The target is a bacterial sirohydrochlorin cobaltochelatase, an enzyme that inserts cobalt during vitamin B12 biosynthesis. The site of interest is a helix, the loop that follows it and an exposed strand beyond, and the binder is a nanobody of 124 residues. Every structure and every effect on binding described here is a computed prediction, with nothing measured.

Target sequence: MQTKTLLLFHGTSGNEPLEKMSVFENNIRNFSKEDNDLTICYLKSQAPLLQTALERAAQKGISTIRVFPMFLLPGTHINSDIPAIIDNFNKNYTQVNVILEKCLTQDLYFAKYVSDRVK

Starting nanobody: QVQLVESGGGLVQAGGSLKVSCAASGRTFSDLNVAWFRQAPGKEREFVSGIVSTGYKSYADSVKGRFTISRDNTKNTVSLQMDSLKPEDTAVYYCAAIDYGRFNIRNPKVYAYWGQGTQVTVSS

Folding the sequences together gives this model.
């Protein structure tokens, strides 16, 4: 079973954030010892959008897609917008499993990171 | 472990209304996605409506506008208000639940916990 990982950001206007995201992506890949199938996608303003990234993964025969929302707090995007996009995707791709991970402040490792940095 | 018990089924005339309820027991009900499925004789179990732990609601096209799903976390219940009922809505209605992270809410195969079902019969 192939698994695709999507790192989901809100997105913003302009090219400057995209250049910084490329550095971040490279750092993730450099720290990873495995060749994980990872793509950065956006909720708004930048390509690929979440809907597009989900569809591309399904069209390549991916059966499980993990969505990591790179959001600090669970707000309207986490509670409604992202669930709606995933549900709409599953209307057309009923056999593809989507795993929606919790946001950053709900992740114990992120709490540990903050604790380490504030020492 | 989560245990689910449905109630509120019965016989109703076409055009009428009925409310089915699902009571859940367990320690993490607020982290559960809950859905209603139904199965008519000789047919496969089909998605009716679902509610994600965060409050997002989904409906099958065949019931949208007529059915309303709601959750009460303090009572550990999920309810399905069914209005403008049709004979085609006749089925055994099942409550199902799964932990938040599994998001294909329309697929019965992803659900870990199931109730026993409640019969809804709509007469013409």
């Amino acid at each position: 079973m192939q698994t695709k990982t999507l790192l989901l950001f809100h997105g913003t206007s302009g090219n400057e954030p995209l250049e910084k995201m490329s550095v971040f992506e490279n750092n993730i890949r450099n720290f990873s010892k495995e060749d994980n199938d990872l793509t950065i996608c956006y909720l708004k303003s930048q390509a690929p959008l979440l809907q597009t990234a989900l569809e591309r993964a399904a069209q390549k025969g991916i059966s499980t897609i993990r969505v990591f929302p790179m959001f600090l707090l669970p707000g309207t995007h986490i509670n409604s917008d992202i669930p709606a996009i995933i549900d709409n995707f599953n209307k057309n791709y009923t056999q593809v499993n989507v795993i929606l991970e919790k946001c950053l402040t709900q992740d114990l490792y992120f709490a540990k990171y903050v604790s380490d940095r504030v020492k | 472990q989560v245990q689910l018990v449905e109630s509120g089924g019965g016989l109703v005339q076409a055009g009428g209304s009925l409310k089915v309820s699902c009571a859940a027991s367990g320690r993490t009900f607020s982290d559960l996605n809950v859905a209603w499925f139904r199965q008519a004789p000789g047919k496969e179990r089909e998605f009716v409506s679902g509610i994600v732990s965060t409050g997002y609601k989904s409906y099958a096209d065949s019931v949208k506008g007529r059915f309303t799903i709601s959750r009460d976390n303090t009572k550990n219940t999920v309810s399905l208000q069914m209005d403008s009922l049709k004979p085609e809505d006749t089925a055994v209605y099942y409550c199902a639940a799964i932990d938040y992270g599994r998001f294909n809410i329309r697929n019965p195969k992803v659900y870990a916990y199931w109730g026993q079902g409640t019969q809804v019969t709509v007469s013409s």

Residues are numbered sequentially along each chain, with no antibody numbering scheme. On the target, the helix presents Asn79, Ser80, Pro83, Ala84, Ile86, Asp87, Asn90 and Lys91. The loop runs from Tyr93 to Val96, and the strand from Asn97 to Leu100, with Lys102 just past it.

In the starting model, the nanobody's CDR2 meets the helix through Thr54, Tyr56 and Ser58. Its CDR3 forms backbone hydrogen bonds to the strand through Gly101 and Phe103, and reaches the loop and helix through Asn104, Ile105 and Arg106. This design is the first lead, and each trial is made on the current lead and compared with it.

Trial 1 is Tyr56Trp, in CDR2, and it is expected to hurt binding. The tyrosine lies against the target's Pro83, Ala84 and Asp87 and hydrogen-bonds to Asp87. Tryptophan covers the same residues and extends to Ser80, but loses the hydrogen bond. The extra coverage brings no benefit, perhaps because the larger ring fits this stretch of helix less comfortably. Tyr56 stays.

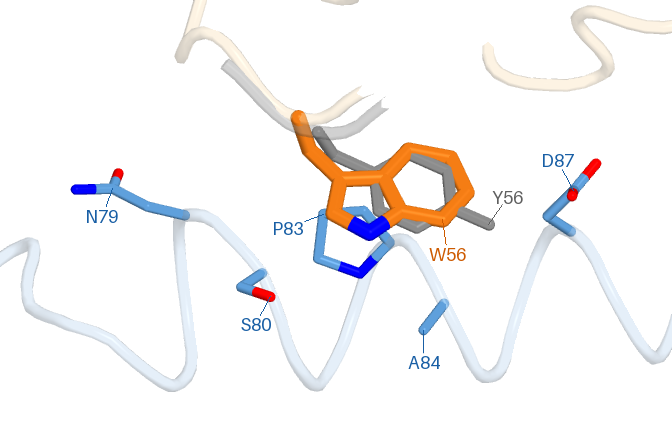
Tyr56Trp beside the target's Ser80, Pro83, Ala84 and Asp87, with the old side chain in gray, the new one in orange and target residues in blue. Each close-up shows one of several predicted models, with close polar atoms joined by dashes; the text counts only contacts that most of the models share.

In trial 2, the CDR3 mutation Arg106Lys is expected to hurt a great deal. Arginine forms a salt bridge with the target's Asp87 and rests against its Lys91, despite their like charges. Lysine keeps the salt bridge and escapes the nearby positive charge, but it also gives up the contact with Lys91. Charge alone appears insufficient here, and the reach and flat surface of arginine may matter. The lead keeps Arg106.

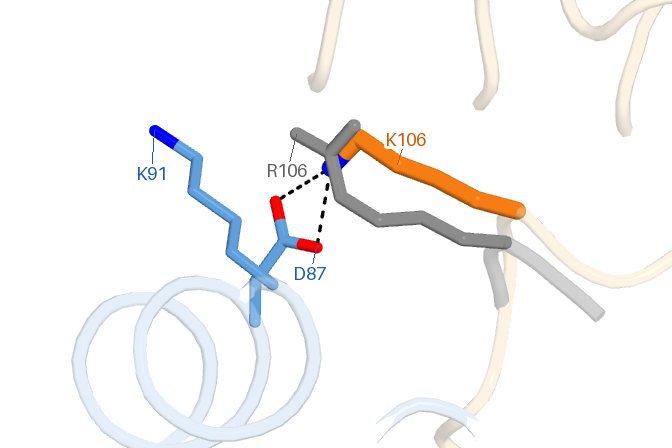
Arg106Lys with the target's Asp87 and Lys91.

Trial 3 makes Asn104Ser in CDR3, with little expected effect either way. Asparagine touches the target's Asn90 and hydrogen-bonds to the backbone of Thr94 and Val96. The shorter serine bonds to the backbone of Val96 and Val98 instead, while the binder's Asn107 comes into contact with Thr94. One neutral polar arrangement seems to stand in for another, and the lead is unchanged.

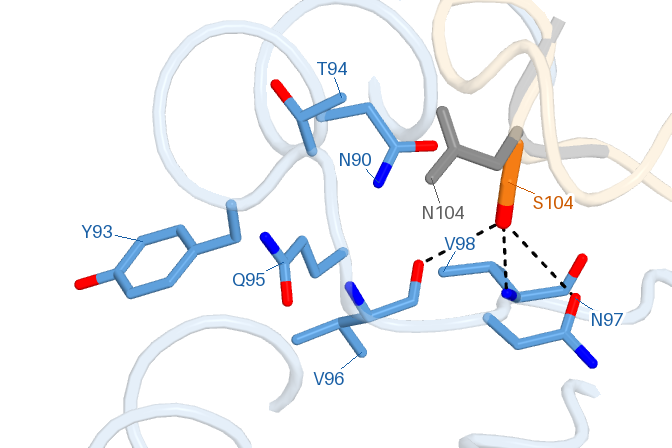
Asn104Ser among the target's Asn90, Thr94, Val96 and Val98.

Trial 4 combines Ser58Leu + Tyr100Ile, a pair expected to hurt severely. In the lead, Ser58 of CDR2 hydrogen-bonds to the target's Asp87, and Tyr100 of CDR3 leans on its Lys102. The mutant cannot be placed reliably on the target, so its contacts are unknown. Swapping a hydroxyl for a hydrophobic group beside a carboxylate is a plausible cost, but the two mutations cannot be separated. Both are dropped.

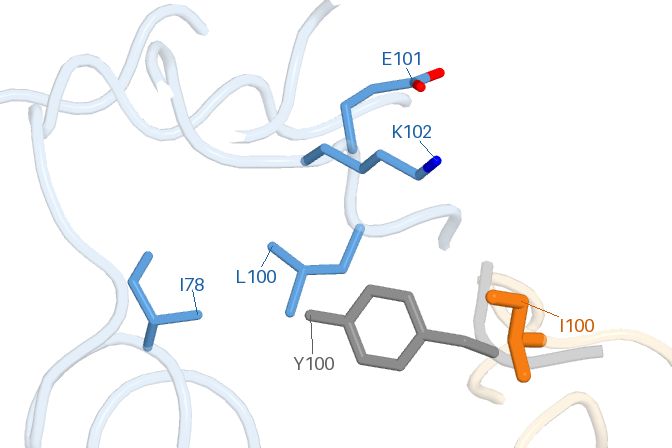
Tyr100Ile near the target's Ile78, Leu100, Glu101 and Lys102.

Trial 5, Asn104Asp, is expected to hurt heavily. The contact with the target's Asn90 and the hydrogen bonds to the Thr94 and Val96 backbone disappear, leaving the aspartate against Asn97. Asparagine and serine can both donate hydrogen bonds to backbone carbonyls, whereas charged aspartate can only accept them. That difference probably explains why serine is tolerated and a near copy of asparagine's shape is not. Asn104 remains.

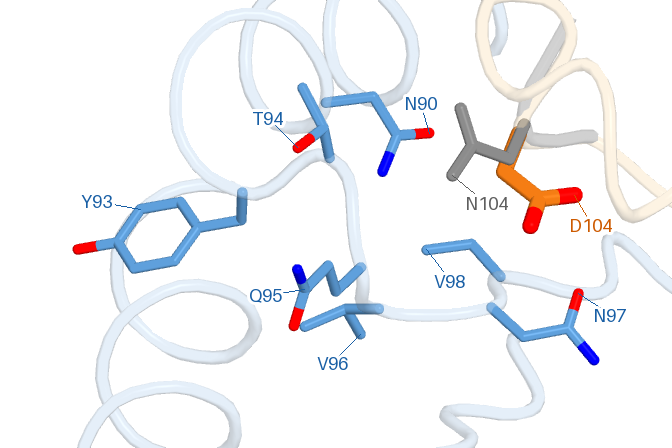
Asn104Asp with the target's Asn90, Thr94, Val96 and Asn97.

For trial 6, Ile105Gly + Arg106Tyr in CDR3 is expected to hurt markedly. Both original residues engage the target's Asp87, isoleucine by simple contact and arginine by its salt bridge. With both replaced, the prediction settles on no trustworthy binding arrangement. Glycine may loosen the loop just as the charge pairing is removed, though this trial alone cannot divide the blame. Neither mutation is kept.

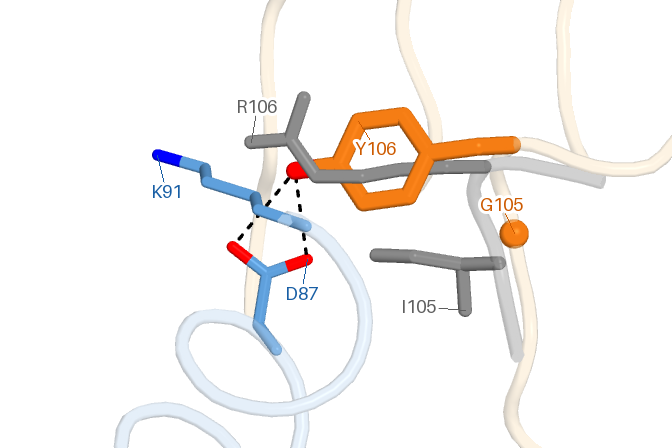
Ile105Gly + Arg106Tyr beside the target's Asp87 and Lys91.

Trial 7 tests Tyr56Leu, which is expected to hurt substantially. Leucine still touches the target's Pro83 and Ala84 but loses all of tyrosine's contact with Asp87. Across the interface, the binder's Tyr100 also comes away from Lys102. A branched aliphatic side chain seems too short, or the wrong shape, to span the helix face as a ring does. Tyrosine is retained.

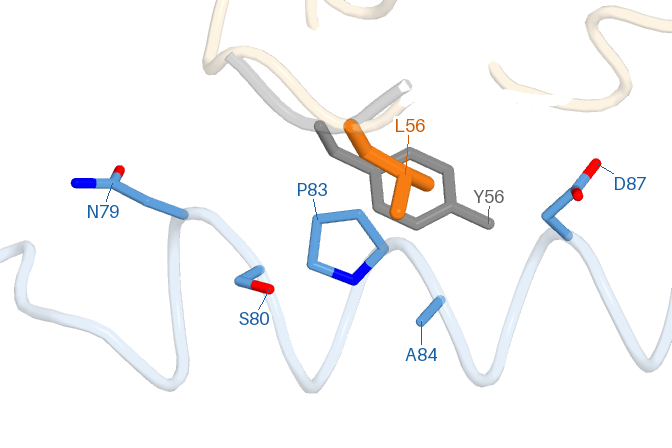
Tyr56Leu against the target's Pro83, Ala84 and Asp87.

Trial 8 takes Arg106Tyr alone, and this is expected to hurt. Tyrosine replaces the salt bridge to the target's Asp87 with a hydrogen bond and lies along Asp87, Asn90 and Lys91. It fares less badly than lysine, which fits the idea that covering this end of the helix counts. The penalty is also smaller than in trial 6, suggesting that Ile105Gly adds harm in that pairing. Arg106 stays.

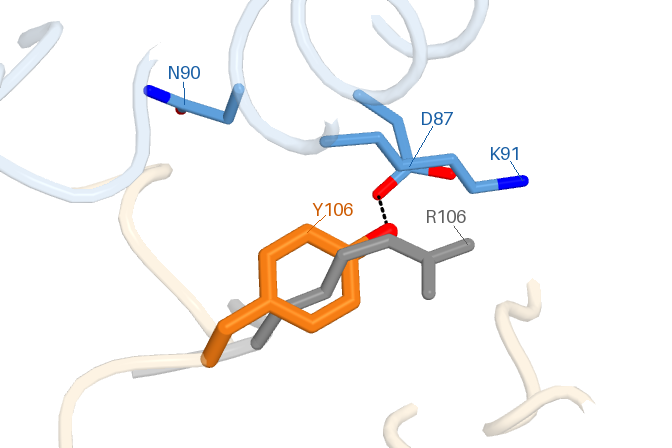
Arg106Tyr with the target's Asp87, Asn90 and Lys91.

In trial 9, Val110Phe in CDR3 is expected to help. Valine only grazes the target's Asn97, whereas phenylalanine spreads over Gln95, Val96 and Asn97, where the loop joins the strand. The binder's Lys109 also gains a hydrogen bond to Gln95. The ring probably covers surface that valine is too small to reach, and even polar residues offer carbon atoms for it to rest on. This design becomes the current lead.

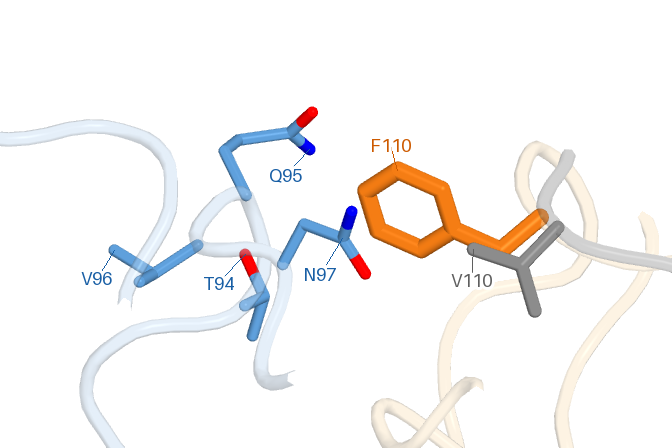
Val110Phe beside the target's Gln95, Val96 and Asn97.

Trial 10 brings Phe103Met in CDR3, and it is expected to help. Both side chains sit among the target's Pro83, Ile86, Val98 and Leu100, a hydrophobic patch between helix and strand, and both residues keep the backbone hydrogen bond to Val98. The binder's Ile105 eases away from Asp87. These contacts do not explain the gain, although flexible methionine may fit the patch better than a rigid ring. Met103 joins Phe110 in the lead.

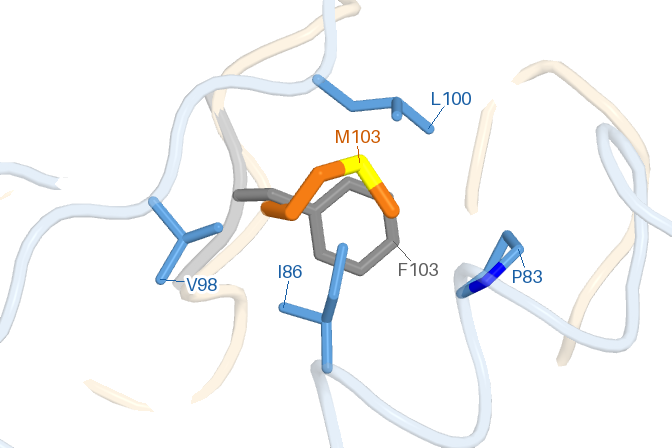
Phe103Met among the target's Pro83, Ile86, Val98 and Leu100.

Trial 11 is Phe110His, expected to hurt. Histidine touches the target's Asn97 and hydrogen-bonds to it, but no longer covers Gln95 and Val96. Together with the valine result, this suggests that broad nonpolar coverage is worth more here than an added polar bond. The lead holds on to Phe110.

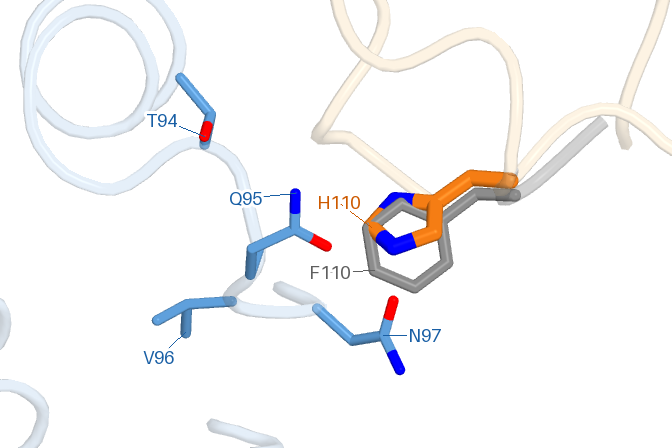
Phe110His with the target's Gln95, Val96 and Asn97.

Trial 12 pairs Val52Ile + Gly101Asn, and together they are expected to help. In CDR2, Val52 has no consistent contact with the target, while the slightly longer isoleucine reaches Pro83. In CDR3, asparagine preserves glycine's backbone hydrogen bond to the target's Leu100 and adds a side chain against Ile99. Each adds contact at the edge of the hydrophobic patch, so either or both could be responsible. Both enter the current lead.

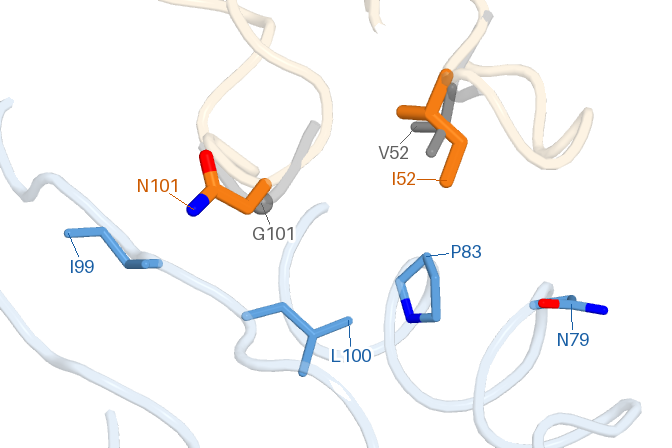
Val52Ile + Gly101Asn near the target's Pro83, Ile99 and Leu100.

With Arg102Val in CDR3, trial 13 is expected to leave binding much as it is. Arginine and valine alike only brush the target's Asn97, Val98 and Ile99. Although its neighbours bond to the strand, this side chain seems to contribute little, given how different the two residues are in size and charge. Arg102 is left in place.

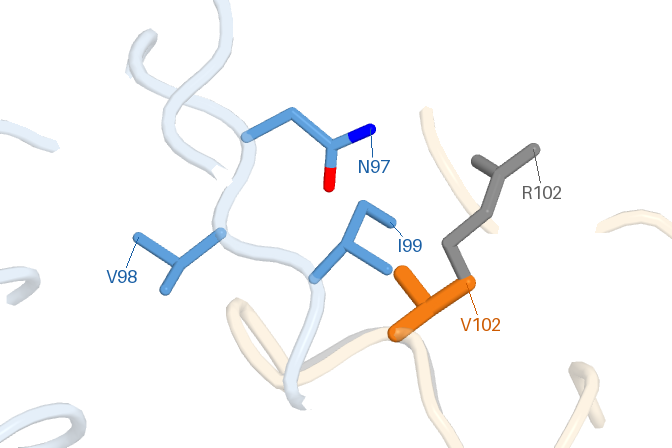
Arg102Val alongside the target's Asn97, Val98 and Ile99.

Trial 14 introduces Ile105Lys, which is expected to hurt. Isoleucine now makes only glancing contact with the target's Asp87. Lysine forms a salt bridge to it, but the binder's Tyr56 loses its hydrogen bond to the same residue. Asp87 already has Tyr56, Ser58 and Arg106 as partners, so another positive group may crowd them and sit unfavorably near the arginine. Ile105 is kept.

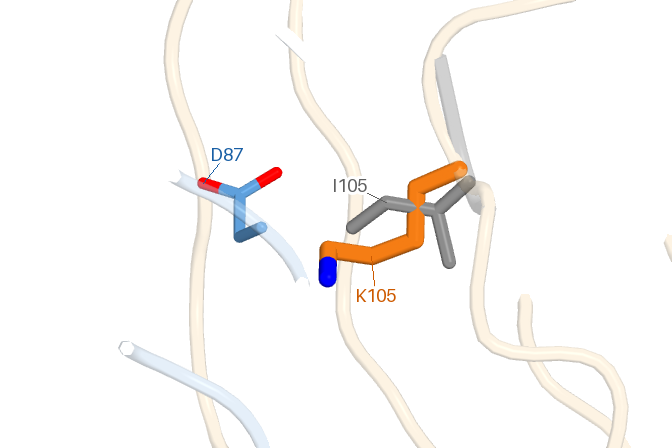
Ile105Lys beside the target's Asp87.

In trial 15, Thr54Leu in CDR2 is expected neither to help nor to hurt appreciably. Threonine touches the target's Asn79 and hydrogen-bonds to its backbone. Leucine gives up that bond but contacts both Ile78 and Asn79. Added hydrophobic contact appears to offset the lost polar one, and the lead retains Thr54.

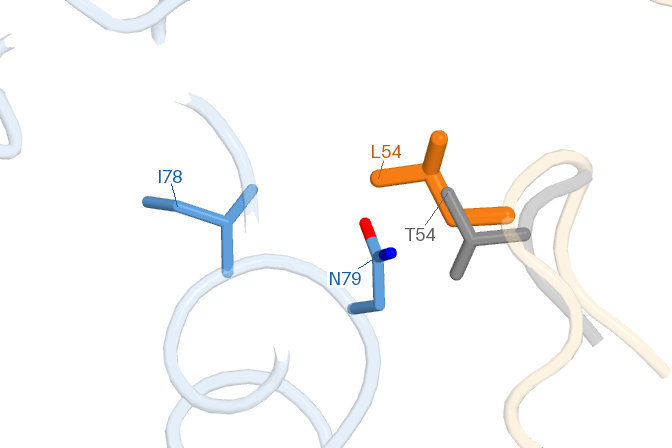
Thr54Leu with the target's Ile78 and Asn79.

Trial 16, Tyr100Pro + Tyr111Phe in CDR3, is expected to be roughly neutral. Tyr100 by now only skims the target's Lys102, and proline makes no lasting contact. Neither residue at position 111 engages the target consistently. Elsewhere, the binder's Arg106 gains contact with Asn90, while its Asn107 loses the hydrogen bond it makes to Gln95 in the current lead. Both mutated positions look peripheral, which points tentatively to Ser58Leu in trial 4, although the lead and the substitution at position 100 differ. The pair is not adopted.

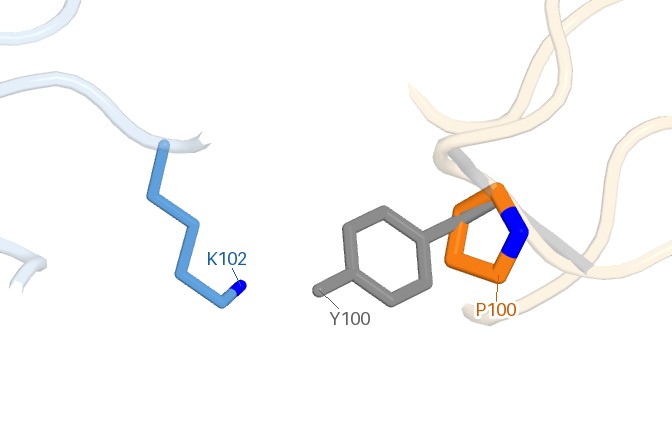
Tyr100Pro near the target's Lys102.

Trial 17 makes Arg106Trp, with no clear change expected. Tryptophan trades the salt bridge to the target's Asp87 for a hydrogen bond and lies against Asn90 and Lys91. The binder's framework residue Asp61 gains a salt bridge to Lys91, while Asn107 loses its bond to Gln95. A positive charge is therefore dispensable in this lead, perhaps because the broad ring and the new salt bridge compensate. Tyrosine makes similar contacts yet fares worse, but it is tested on the starting design, so the comparison is indirect. Arg106 remains.

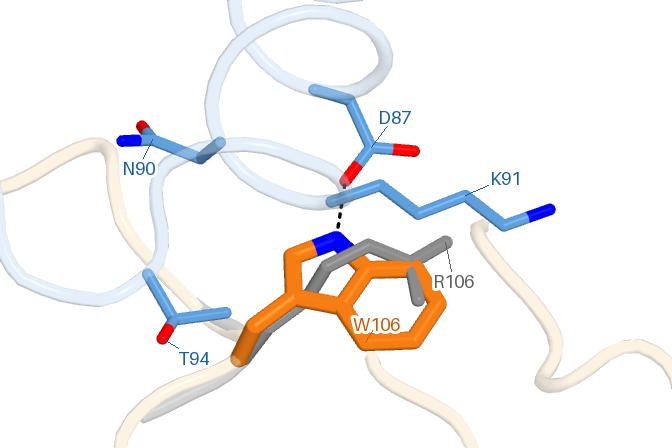
Arg106Trp with the target's Asp87, Asn90, Lys91 and Thr94.

For Tyr56Phe, trial 18, the expected effect is negligible. Phenylalanine keeps the contacts with the target's Pro83, Ala84 and Asp87 without the hydrogen bond, and the binder's framework Lys64 no longer sits near the like charge of Lys91. Read alongside tryptophan and leucine, this suggests that a six-membered ring spanning the helix matters more than the hydroxyl, with the caution that those trials use an earlier lead. Tyr56 stays.

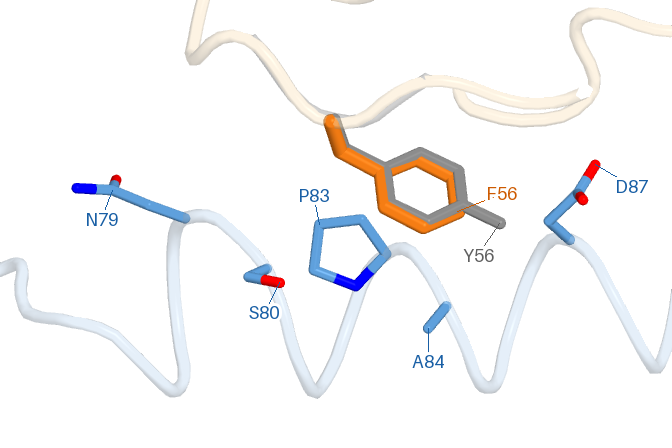
Tyr56Phe against the target's Pro83, Ala84 and Asp87.

The best design overall is the lead from trial 12, carrying Val52Ile + Gly101Asn + Phe103Met + Val110Phe. It is expected to bind far better than the starting nanobody, and its interface is modelled with confidence.

Final nanobody: QVQLVESGGGLVQAGGSLKVSCAASGRTFSDLNVAWFRQAPGKEREFVSGIISTGYKSYADSVKGRFTISRDNTKNTVSLQMDSLKPEDTAVYYCAAIDYNRMNIRNPKFYAYWGQGTQVTVSS

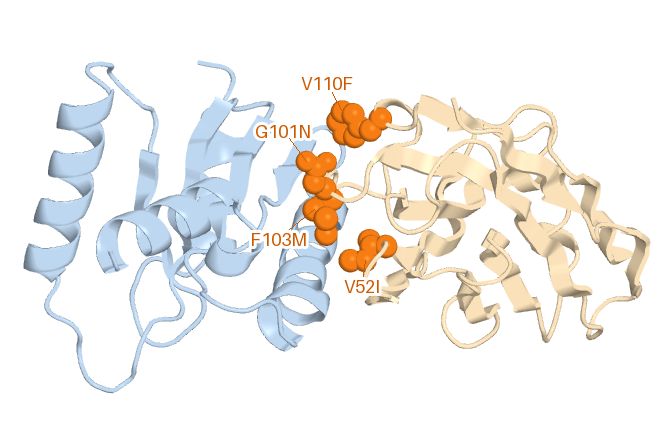
The final complex, with the target in pale blue, the nanobody in pale orange and the side chains that differ from the start as orange spheres.

Against this target, the predictions favor a binder that grips the helix and the strand edge together. On the helix, they favor a tyrosine or phenylalanine ring at binder position 56, across the target's Pro83, Ala84 and Asp87. Position 106 suits a large side chain that both bonds to Asp87 and reaches Lys91, with arginine and tryptophan about equal in the final background. Ser58 also bonds to Asp87 and is prudent to keep, though it is never changed alone.

Along the strand and loop, the favored binder keeps its backbone hydrogen bonds from positions 101 and 103 to the target's Leu100 and Val98. Methionine at 103 suits the hydrophobic patch, a neutral hydrogen-bond donor at 104 suits the exposed backbone, and phenylalanine at 110 covers Gln95 to Asn97. Ile52 and Asn101 are favored as a pair, while positions 54, 100, 102 and 111 show some latitude.

The predictions argue against leucine or tryptophan at 56, aspartate at 104, lysine at 105, lysine or tyrosine at 106 and histidine at 110, as well as Ser58Leu + Tyr100Ile and Ile105Gly + Arg106Tyr. They favor adding well-fitted surface contact around the existing polar bonds over adding more charge near Asp87.